# Mutating a nanobody against an Acidobacteriota cupin

The target is a cupin from Acidobacteriota, possibly one domain of a larger protein, and the binder is a 112-residue nanobody.

Target sequence: MQNIEFIGTLELGGEISAVENKNARQLFNGVRRQIMEVTLSGEAVLPKHKAAEPITVLCLAGKGVFLAGEELQEEQILETGTLITLEANVPHEVIAKPGLRILVTKFKQDQS

Starting nanobody sequence: EVQLVESGGGLVQAGGSLRLSCVASGITFSDNPMAWYRQPPGNERDWVATIDDGSTSYADSVKGRFTVSRDNAKNTLYLQMNSLEPEDTATYYCWDGQYAIWGQGTLVTVSS

Folding the sequences together gives this model.
């Protein structure tokens, strides 16, 4: 039985062009966690929303702002290497300034 | 070309039900994240619901009344809206997370 799944070696740093296509790609999806790579360019905004699961966000490249709370009153600047965590059901929004690539891990409950 | 087309809006009395559809074309249907947003008259666009790889999440104002679902065979995203209230009056938009595109919207009017 194989216990390690190699996902790949992620690129850190580098430029994010304002004309780059947006990409949301799933790097891994298992019973307990999902890993997504999200690219925002051209000062794109992921509008206010919330997830039922808690998440971590690691900034792989670029710069942006992570906003959280019912009124988006909490602010964290994202730059390469910034790592944050967010509890389930907390509204949040992500703003690229001007481009941002992040790794989002969503932590699922075991439903067995 | 990638397009999203919403349908199913209309006039309904409070307490009634509607099902909205969003048909995607120009892409191979997948488990990419998709969402519904709505824009009440004279207001900003608000998040309603998200479906992402079998996980769903909802704004507090619609939780328990609205259900988001997806039919891969028909390349269609759905929003089942029950127990409609006048506050649900808005133009409803489909959003695709992989390409960051919006549909043109479908109007829902809930009368008292």
């Amino acid at each position: 039985m194989q216990n390690i799944e190699f996902i790949g070696t992620l690129e850190l740093g580098g430029e994010i062009s304002a004309v780059e296509n947006k990409n949301a790609r799933q790097l891994f999806n298992g019973v307990r966690r999902q890993i997504m790579e999200v690219t925002l360019s051209g000062e794109a905004v992921l509008p206010k929303h919330k997830a039922a699961e808690p998440i971590t966000v690691l900034c792989l490249a670029g710069k942006g702002v992570f906003l959280a709370g019912e009124e988006l009153q909490e602010e964290q600047i994202l730059e390469t290497g910034t790592l944050i965590t967010l509890e389930a059901n907390v509204p949040h929004e992500v703003i690229a300034k001007p481009g941002l690539r992040i790794l989002v891990t969503k932590f699922k409950q075991d439903q067995s | 070309e990638v397009q999203l087309v919403e349908s199913g809006g209309g006039l309904v009395q409070a307490g009634g039900s509607l099902r909205l559809s969003c048909v995607a074309s120009g892409i191979t249907f997948s488990d990419n994240p998709m969402a519904w947003y709505r824009q009440p008259p004279g207001n900003e666009r608000d998040w309603v619901a998200t479906i992402d790889d079998g996980s769903t999440s909802y704004a507090d104002s619609v939780k328990g009344r609205f259900t988001v679902s997806r039919d891969n065979a028909k390349n269609t995203l759905y929003l089942q809206m029950n127990s409609l209230e006048p506050e649900d009056t808005a133009t409803y938009y489909c959003w695709d997370g992989q390409y960051a595109i919006w549909g043109q919207g479908t109007l829902v009017t809930v009368s008292s």

The site on the target combines strand residues, including Asn23, Ala24, Gln26, Asn29, Gln34, Met36, Leu40 and Lys106, with loop residues, including Lys22, Lys108 and the stretch from Val45 to Glu53. Numbering runs sequentially along each chain and follows no antibody scheme.

All structures and binding effects here are computed, and none has been tested experimentally. Each candidate adds mutations to the template, the best nanobody so far, and is compared with it.

## Candidate 1: Ser55 to Asn, Tyr99 to Phe

The predicted affinity conferred by asparagine in place of Ser55 and phenylalanine in place of Tyr99 trails far behind the template's. In the template, Ser55 in CDR2 hydrogen-bonds to target Glu53, and Tyr99 in CDR3 rests against target Lys22. The candidate finds no reliable binding position, so the loss cannot be traced to either mutation. Both are dropped.

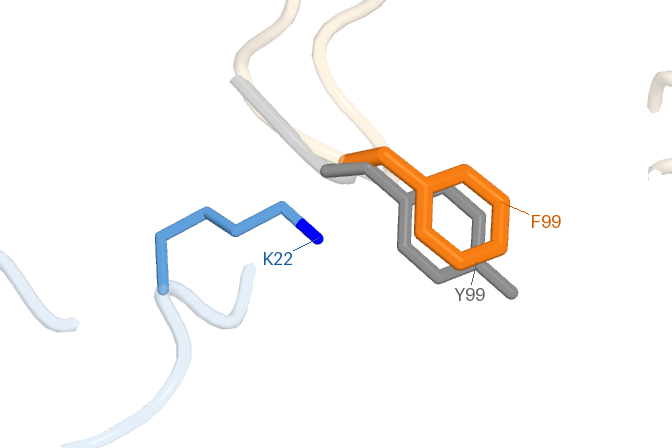
Phenylalanine in place of Tyr99 near target Lys22, overlaid on the template's pose, with the old side chain gray, the new one orange and target residues blue. Each close-up shows one of several predicted models, with close polar atoms joined by dashes; only those that persist from model to model count as bonds in the text.

## Candidate 2: Thr28 to Ile, Asp31 to Asn

For isoleucine in place of Thr28 and asparagine in place of Asp31, the computed outcome is strongly negative for binding. Neither original CDR1 residue touches the target consistently, so the contacts do not explain why the modeled complex becomes uncertain. The template stands.

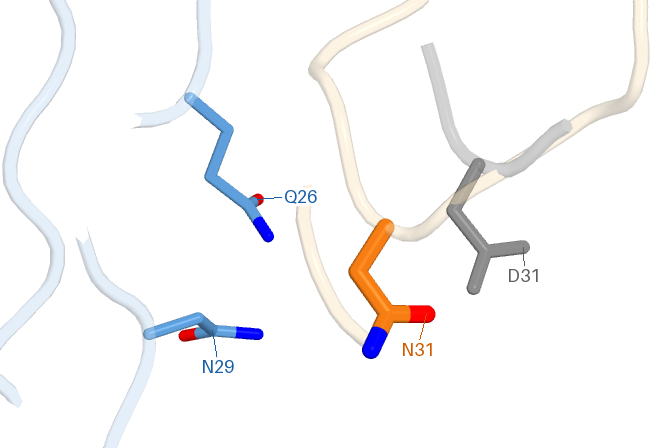
Asparagine in place of Asp31, with target Gln26 and Asn29.

## Candidate 3: Asp52 to Gln

With glutamine in place of Asp52, predicted binding falls sharply. This CDR2 aspartate hydrogen-bonds to target Gln34 and forms a salt bridge with target Lys106. Glutamine is longer and neutral, and the missing charge may be why no dependable pose emerges. Asp52 stays.

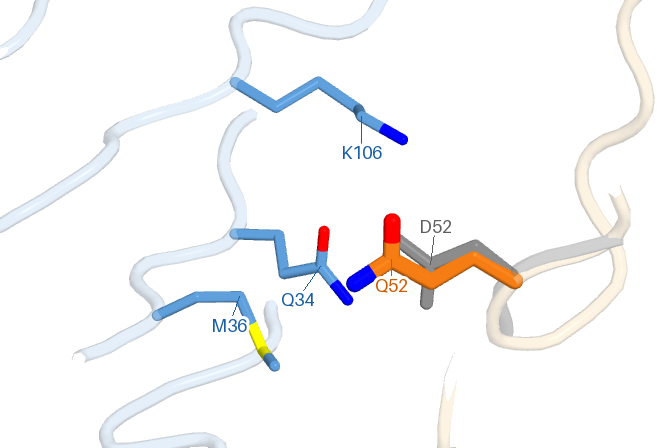
Glutamine in place of Asp52, overlaid on the template's pose, with target Gln34, Met36 and Lys106.

## Candidate 4: Ser57 to Val

The modeled affinity conferred by valine in place of Ser57 exceeds that of the template. Serine, in CDR2, hydrogen-bonds to the backbone of target Lys50 and sits against Ala51. Valine gives up that bond and lightly touches target Lys50, Ala51 and Ala52, while binder Tyr99 gains contact with target Asn21. A small nonpolar branch plausibly suits this alanine-rich patch better than a hydroxyl does. Val57 joins the template.

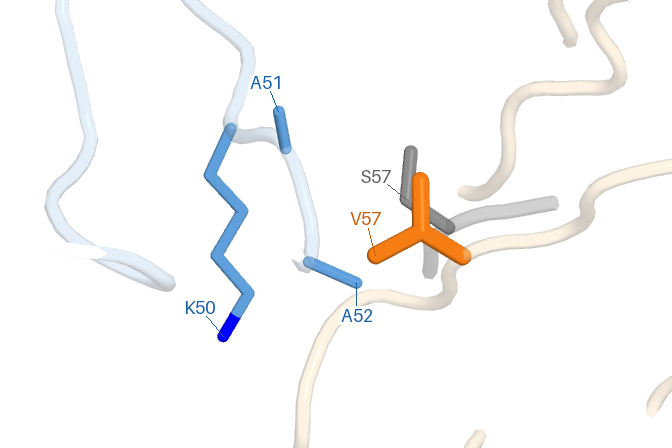
Valine in place of Ser57, with target Lys50, Ala51 and Ala52.

## Candidate 5: Pro33 to Gln

For glutamine in place of Pro33, the computed outcome is positive for binding. The CDR1 proline has no consistent target contact, whereas glutamine just reaches target His49. So faint a contact explains little, although removing proline's backbone constraint might also help. Gln33 is carried forward.

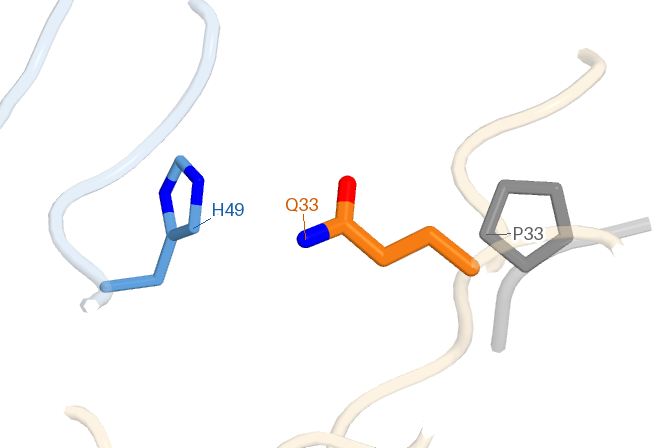
Glutamine in place of Pro33, with target His49.

## Candidate 6: Ser55 to Thr, Gly97 to Glu

With threonine in place of Ser55 and glutamate in place of Gly97, predicted binding falls. Threonine loses the hydrogen bond to target Glu53, only grazing it and Ala52. In CDR3, glycine skims target Asn23 and Ala24, while glutamate lies against Leu46, a nonpolar neighbor poorly suited to a charge. Binder Gln33 gains a hydrogen bond to target Lys106, but binder Trp47 and Trp95 lose contact with target Lys48 and Leu46, respectively. Neither mutation is kept.

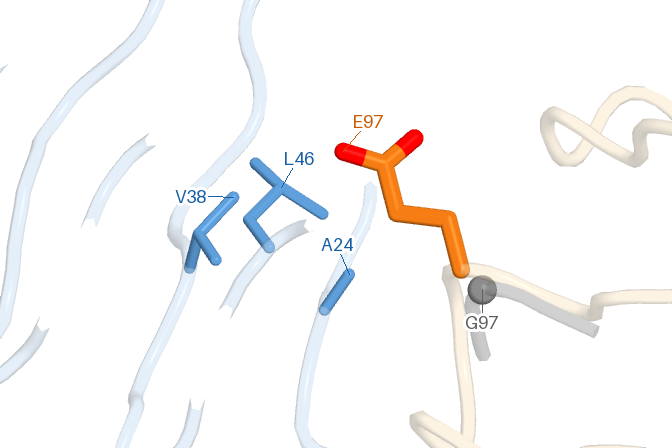
Glutamate in place of Gly97, with target Ala24, Val38 and Leu46.

## Candidate 7: Asp53 to Leu, Gly97 to Arg

The expected affinity conferred by leucine in place of Asp53 and arginine in place of Gly97 is far below the template's. Leucine leans on target Gln34 but gives up the CDR2 aspartate's hydrogen bond to target Asn29 and salt bridge with Lys108. Arginine brings a charge against nonpolar target Met36. Binder Gln98 also loses its hydrogen bond to target Lys22, and binder Tyr99 leaves Asn21. Either mutation could be responsible, and both are discarded.

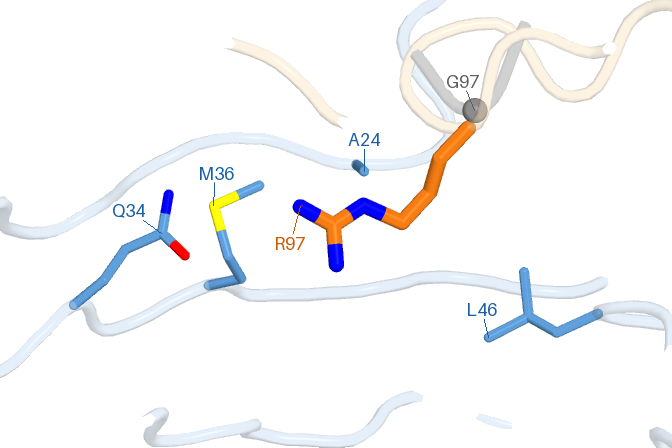
Arginine in place of Gly97, with target Ala24, Gln34, Met36 and Leu46.

## Candidate 8: Gln98 to Phe, Tyr99 to Val

For phenylalanine in place of Gln98 and valine in place of Tyr99, the computed outcome is heavily negative for binding. Gln98 hydrogen-bonds to target Lys22 and pairs backbone to backbone with Asn23 and Ala24. Phenylalanine trades these bonds for packing against target Gln26 and Met36. Valine only brushes target Lys22 and Ala24, where tyrosine covers Asn21 and Lys22. Contacts shift elsewhere too, with binder Asp53 and Asp60 losing polar partners. A loosened CDR3 may be the cause, and the template is unchanged.

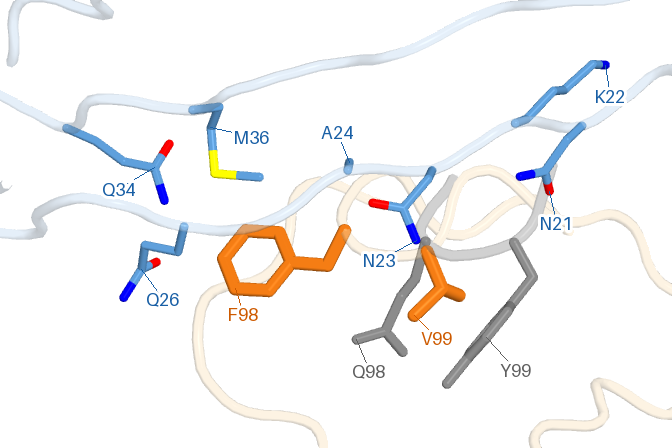
Phenylalanine in place of Gln98 and valine in place of Tyr99, with target Asn21 through Ala24, Gln26, Gln34 and Met36.

## Candidate 9: Gly97 to Ser

With serine in place of Gly97, modeled binding falls. Serine skims target Asn23 and Ala24 just as glycine does, and binder Trp47 loses contact with target Lys48. The hydroxyl seems to earn nothing here, though the contacts offer little further explanation. Serine is not adopted.

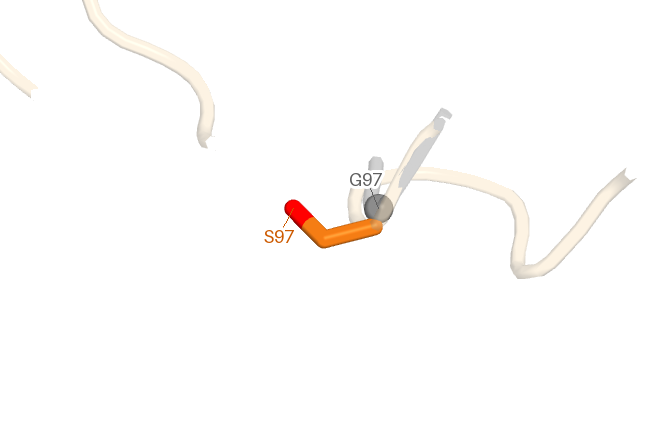
Serine in place of Gly97, with no target residue close enough to draw.

## Candidate 10: Asp52 to Gln

The predicted affinity conferred by glutamine in place of Asp52, now alongside Gln33 and Val57, falls far short of the template's. The aspartate's salt bridge to target Lys106 is again forfeited, and the model again cannot place the nanobody reliably. The earlier gains apparently cannot compensate, so Asp52 remains.

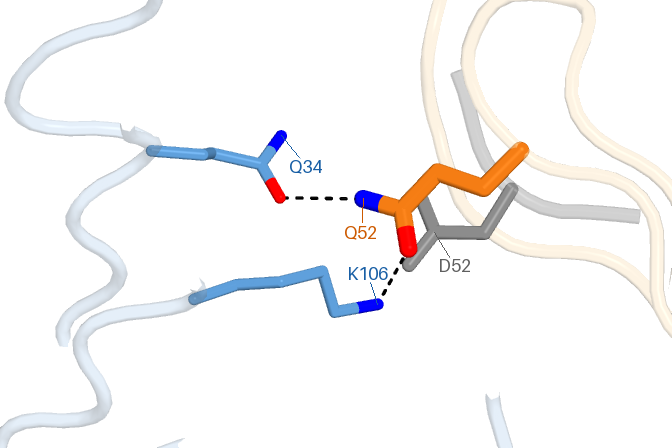
Glutamine in place of Asp52, with target Gln34 and Lys106.

## Candidate 11: Gln98 to Trp

For tryptophan in place of Gln98, the computed outcome is roughly flat for binding. Tryptophan keeps the backbone hydrogen bond to target Ala24 and spreads over Ala24, Gln26 and Met36. It gives up glutamine's bonds to target Lys22 and Asn23, and binder Trp95 loses contact with target Leu46. Gains and losses appear to cancel, and the template keeps Gln98.

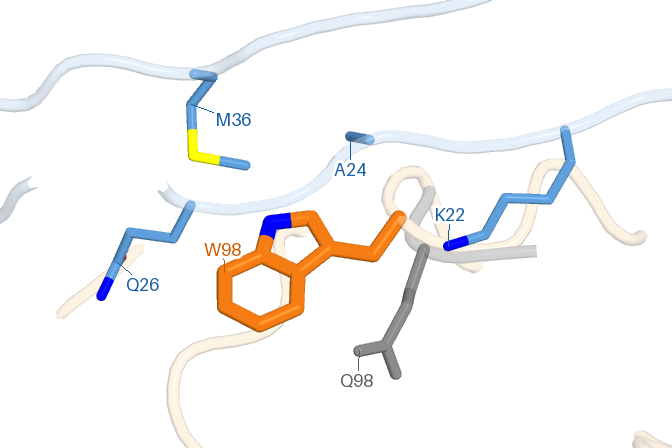
Tryptophan in place of Gln98, with target Lys22, Ala24, Gln26 and Met36.

## Candidate 12: Val57 to Ser, Tyr99 to Phe

With serine in place of Val57 and phenylalanine in place of Tyr99, predicted binding drops steeply. Serine regains its bond to the backbone of target Lys50 but surrenders valine's packing along Lys50, Ala51 and Ala52. Phenylalanine leaves target Asn21 and hardly meets Lys22, from which binder Gln98 also detaches. A new hydrogen bond from binder Gln33 to target His49 does not offset this. The result fits the earlier preference for valine, though phenylalanine may share the blame. Both are rejected.

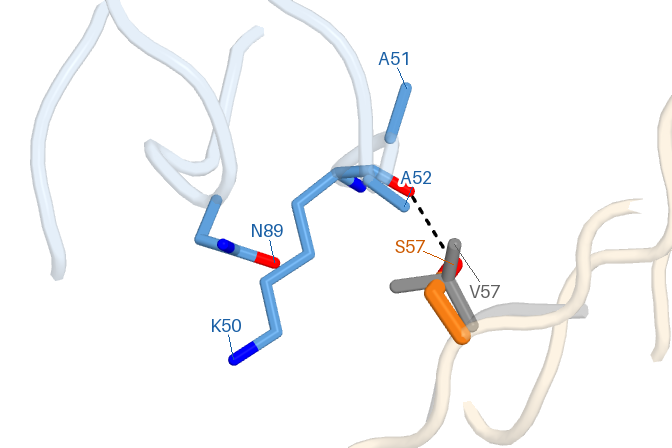
Serine in place of Val57, with target Lys50, Ala51, Ala52 and Asn89.

## Candidate 13: Asp52 to Leu

The modeled affinity conferred by leucine in place of Asp52 trails the template's by a wide margin. Leucine has roughly aspartate's shape but cannot form the salt bridge with target Lys106, and no trustworthy pose results. Polar and nonpolar replacements both fare badly, suggesting that the charge matters. Asp52 is retained.

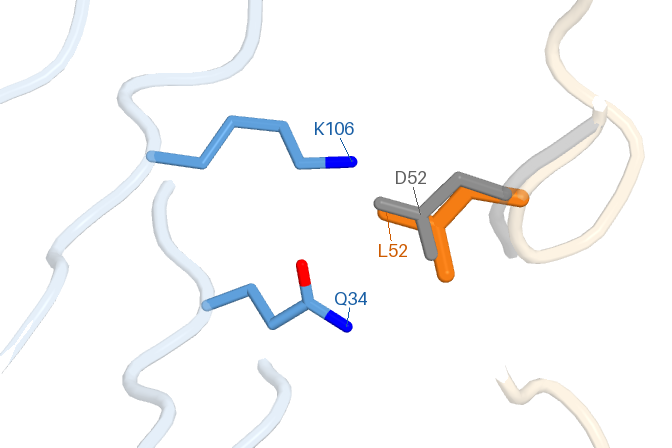
Leucine in place of Asp52, overlaid on the template's pose, with target Gln34 and Lys106.

## Candidate 14: Ser55 to Thr

For threonine in place of Ser55, the computed effect on binding is about neutral. The hydrogen bond to target Glu53 gives way to glancing contact with Ala52 and Glu53, so that bond seems dispensable. This also points to Glu97 as the likely liability in candidate 6. The template keeps serine.

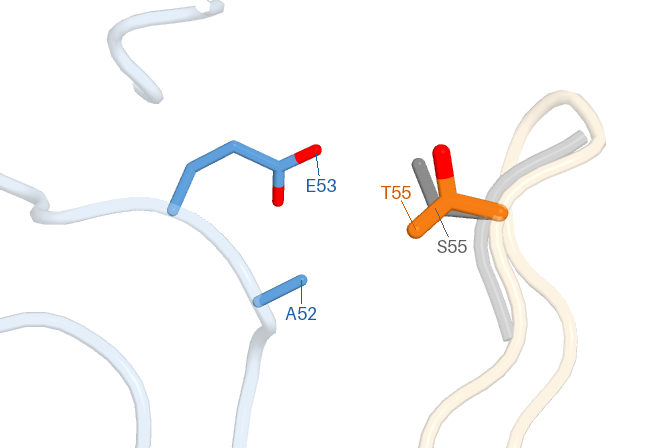
Threonine in place of Ser55, with target Ala52 and Glu53.

## Candidate 15: Trp95 to Tyr

With tyrosine in place of Trp95, expected binding falls a long way. The CDR3 tryptophan covers target Leu46 and Pro47, but the smaller ring reaches only Pro47. Binder Gln98 loses its hold on target Lys22 and Asn23, although binder Ala100 now meets Lys22. The larger ring may help position the whole loop, and Trp95 stays.

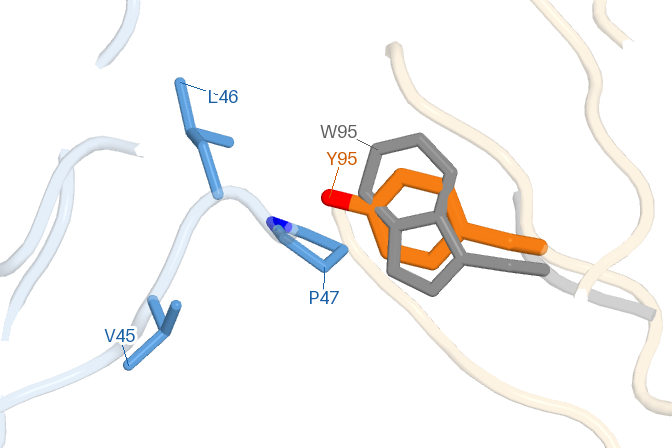
Tyrosine in place of Trp95, with target Val45, Leu46 and Pro47.

## Candidate 16: Gly97 to Phe, Gln98 to Trp

The predicted affinity conferred by phenylalanine in place of Gly97 and tryptophan in place of Gln98 surpasses the template's. Phenylalanine settles against target His49, which glycine does not reach. Tryptophan leaves target Lys22 to cover Ala24, Gln26 and Met36, preserving the backbone bonds to Asn23 and Ala24. The gain comes despite lost links from binder Asp53 to target Asn29 and from binder Asp60 to target Lys50. Since Trp98 alone is neutral, Phe97 appears to supply the advantage, possibly in cooperation with it. Both enter the template.

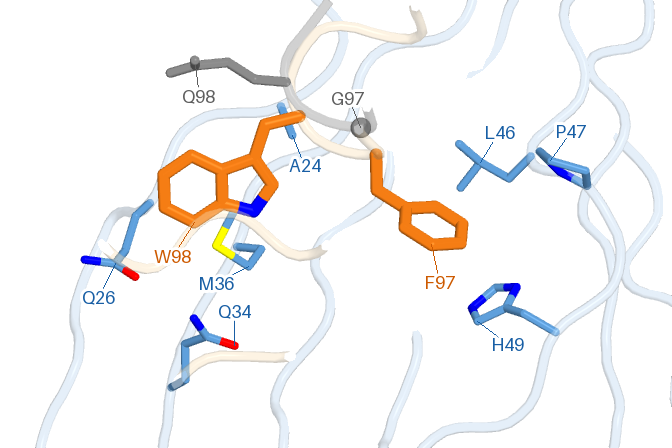
Phenylalanine in place of Gly97 and tryptophan in place of Gln98, with target Ala24, Gln26, Gln34, Met36, Leu46, Pro47 and His49.

## Candidate 17: Phe97 to Tyr

For tyrosine in place of Phe97, the computed outcome is markedly negative for binding. Tyrosine still lies against target His49 and even adds a hydrogen bond to it, so the contacts do not account for the drop. Burying the hydroxyl may cost more than the bond returns. Phe97 remains.

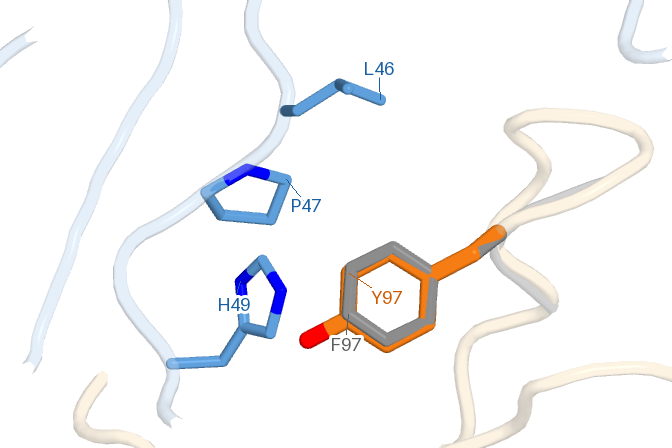
Tyrosine in place of Phe97, with target Leu46, Pro47 and His49.

## Candidate 18: Ser55 to Pro, Ala100 to Met

With proline in place of Ser55 and methionine in place of Ala100, predicted binding rises. Proline exchanges the hydrogen bond to target Glu53 for packing against Ala52. In CDR3, alanine touches only target Asn23, while the long, flexible methionine also reaches Lys22, Leu40 and Leu46. Binder Asp53 bonds to target Asn29 again as binder Asp31 lets go of it, and gains a salt bridge to target Lys106, though it also nears the like-charged Glu53. Added nonpolar contact is a plausible reason for the gain, but neither mutation is tested alone. Both are kept.

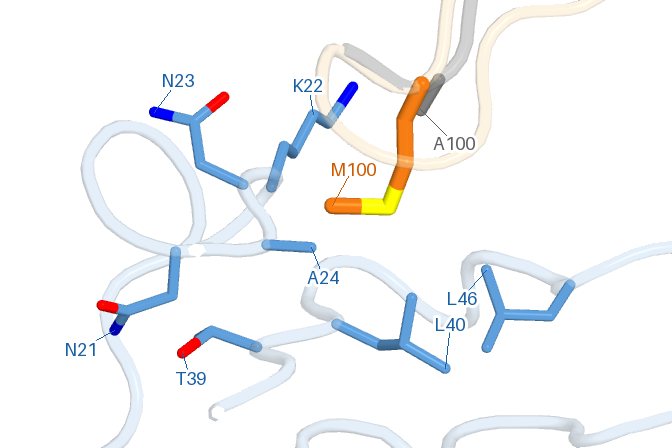
Methionine in place of Ala100, with target Asn21 through Ala24, Thr39, Leu40 and Leu46.

## The resulting nanobody

Candidate 18 is the best overall, carrying Gln33, Pro55, Val57, Phe97, Trp98 and Met100. Its interface is modeled with confidence, and its predicted binding is far better than the starting nanobody's.

Final nanobody sequence: EVQLVESGGGLVQAGGSLRLSCVASGITFSDNQMAWYRQPPGNERDWVATIDDGPTVYADSVKGRFTVSRDNAKNTLYLQMNSLEPEDTATYYCWDFWYMIWGQGTLVTVSS

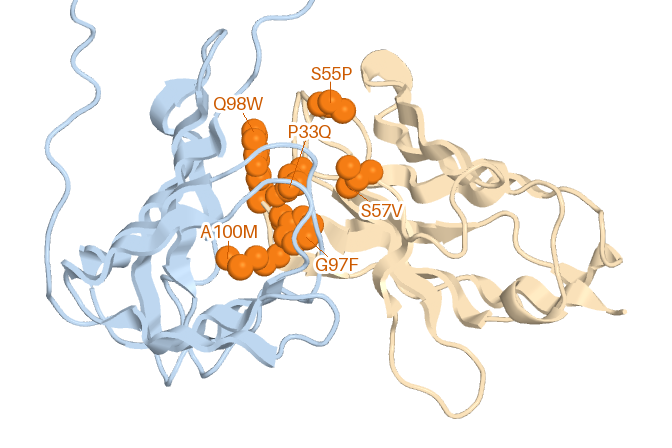
The whole final complex, with the target pale blue, the binder pale orange and side chains that differ from the start as orange spheres.

## What this target wants from a binder

In CDR2, the predictions favor acidic side chains facing the target's lysines: Asp52 for Lys106, and Asp53 for Lys106 and Lys108. Beside them, compact nonpolar residues, Val57 and probably Pro55, suit the target loop from Lys50 to Ala52. Glutamine is preferred to proline at binder position 33.

In CDR3, they favor large hydrophobic side chains: Trp95 against target Pro47, Phe97 against His49, Trp98 over Gln26 and Met36 with its backbone bonded to Ala24, and Met100 reaching Leu40 and Leu46. Framework residues Tyr37, Trp47 and Trp102 complete the contact with the target's Pro47 to Lys50 stretch.

The predictions disfavor neutralizing binder Asp52, shrinking Trp95, or putting a charge or hydroxyl at position 97. Replacing Tyr99 also looks risky, although it is only ever changed alongside another residue. An extra hydrogen bond is no assurance of better predicted binding here: at positions 57 and 97, the models prefer the nonpolar side chain that goes without one.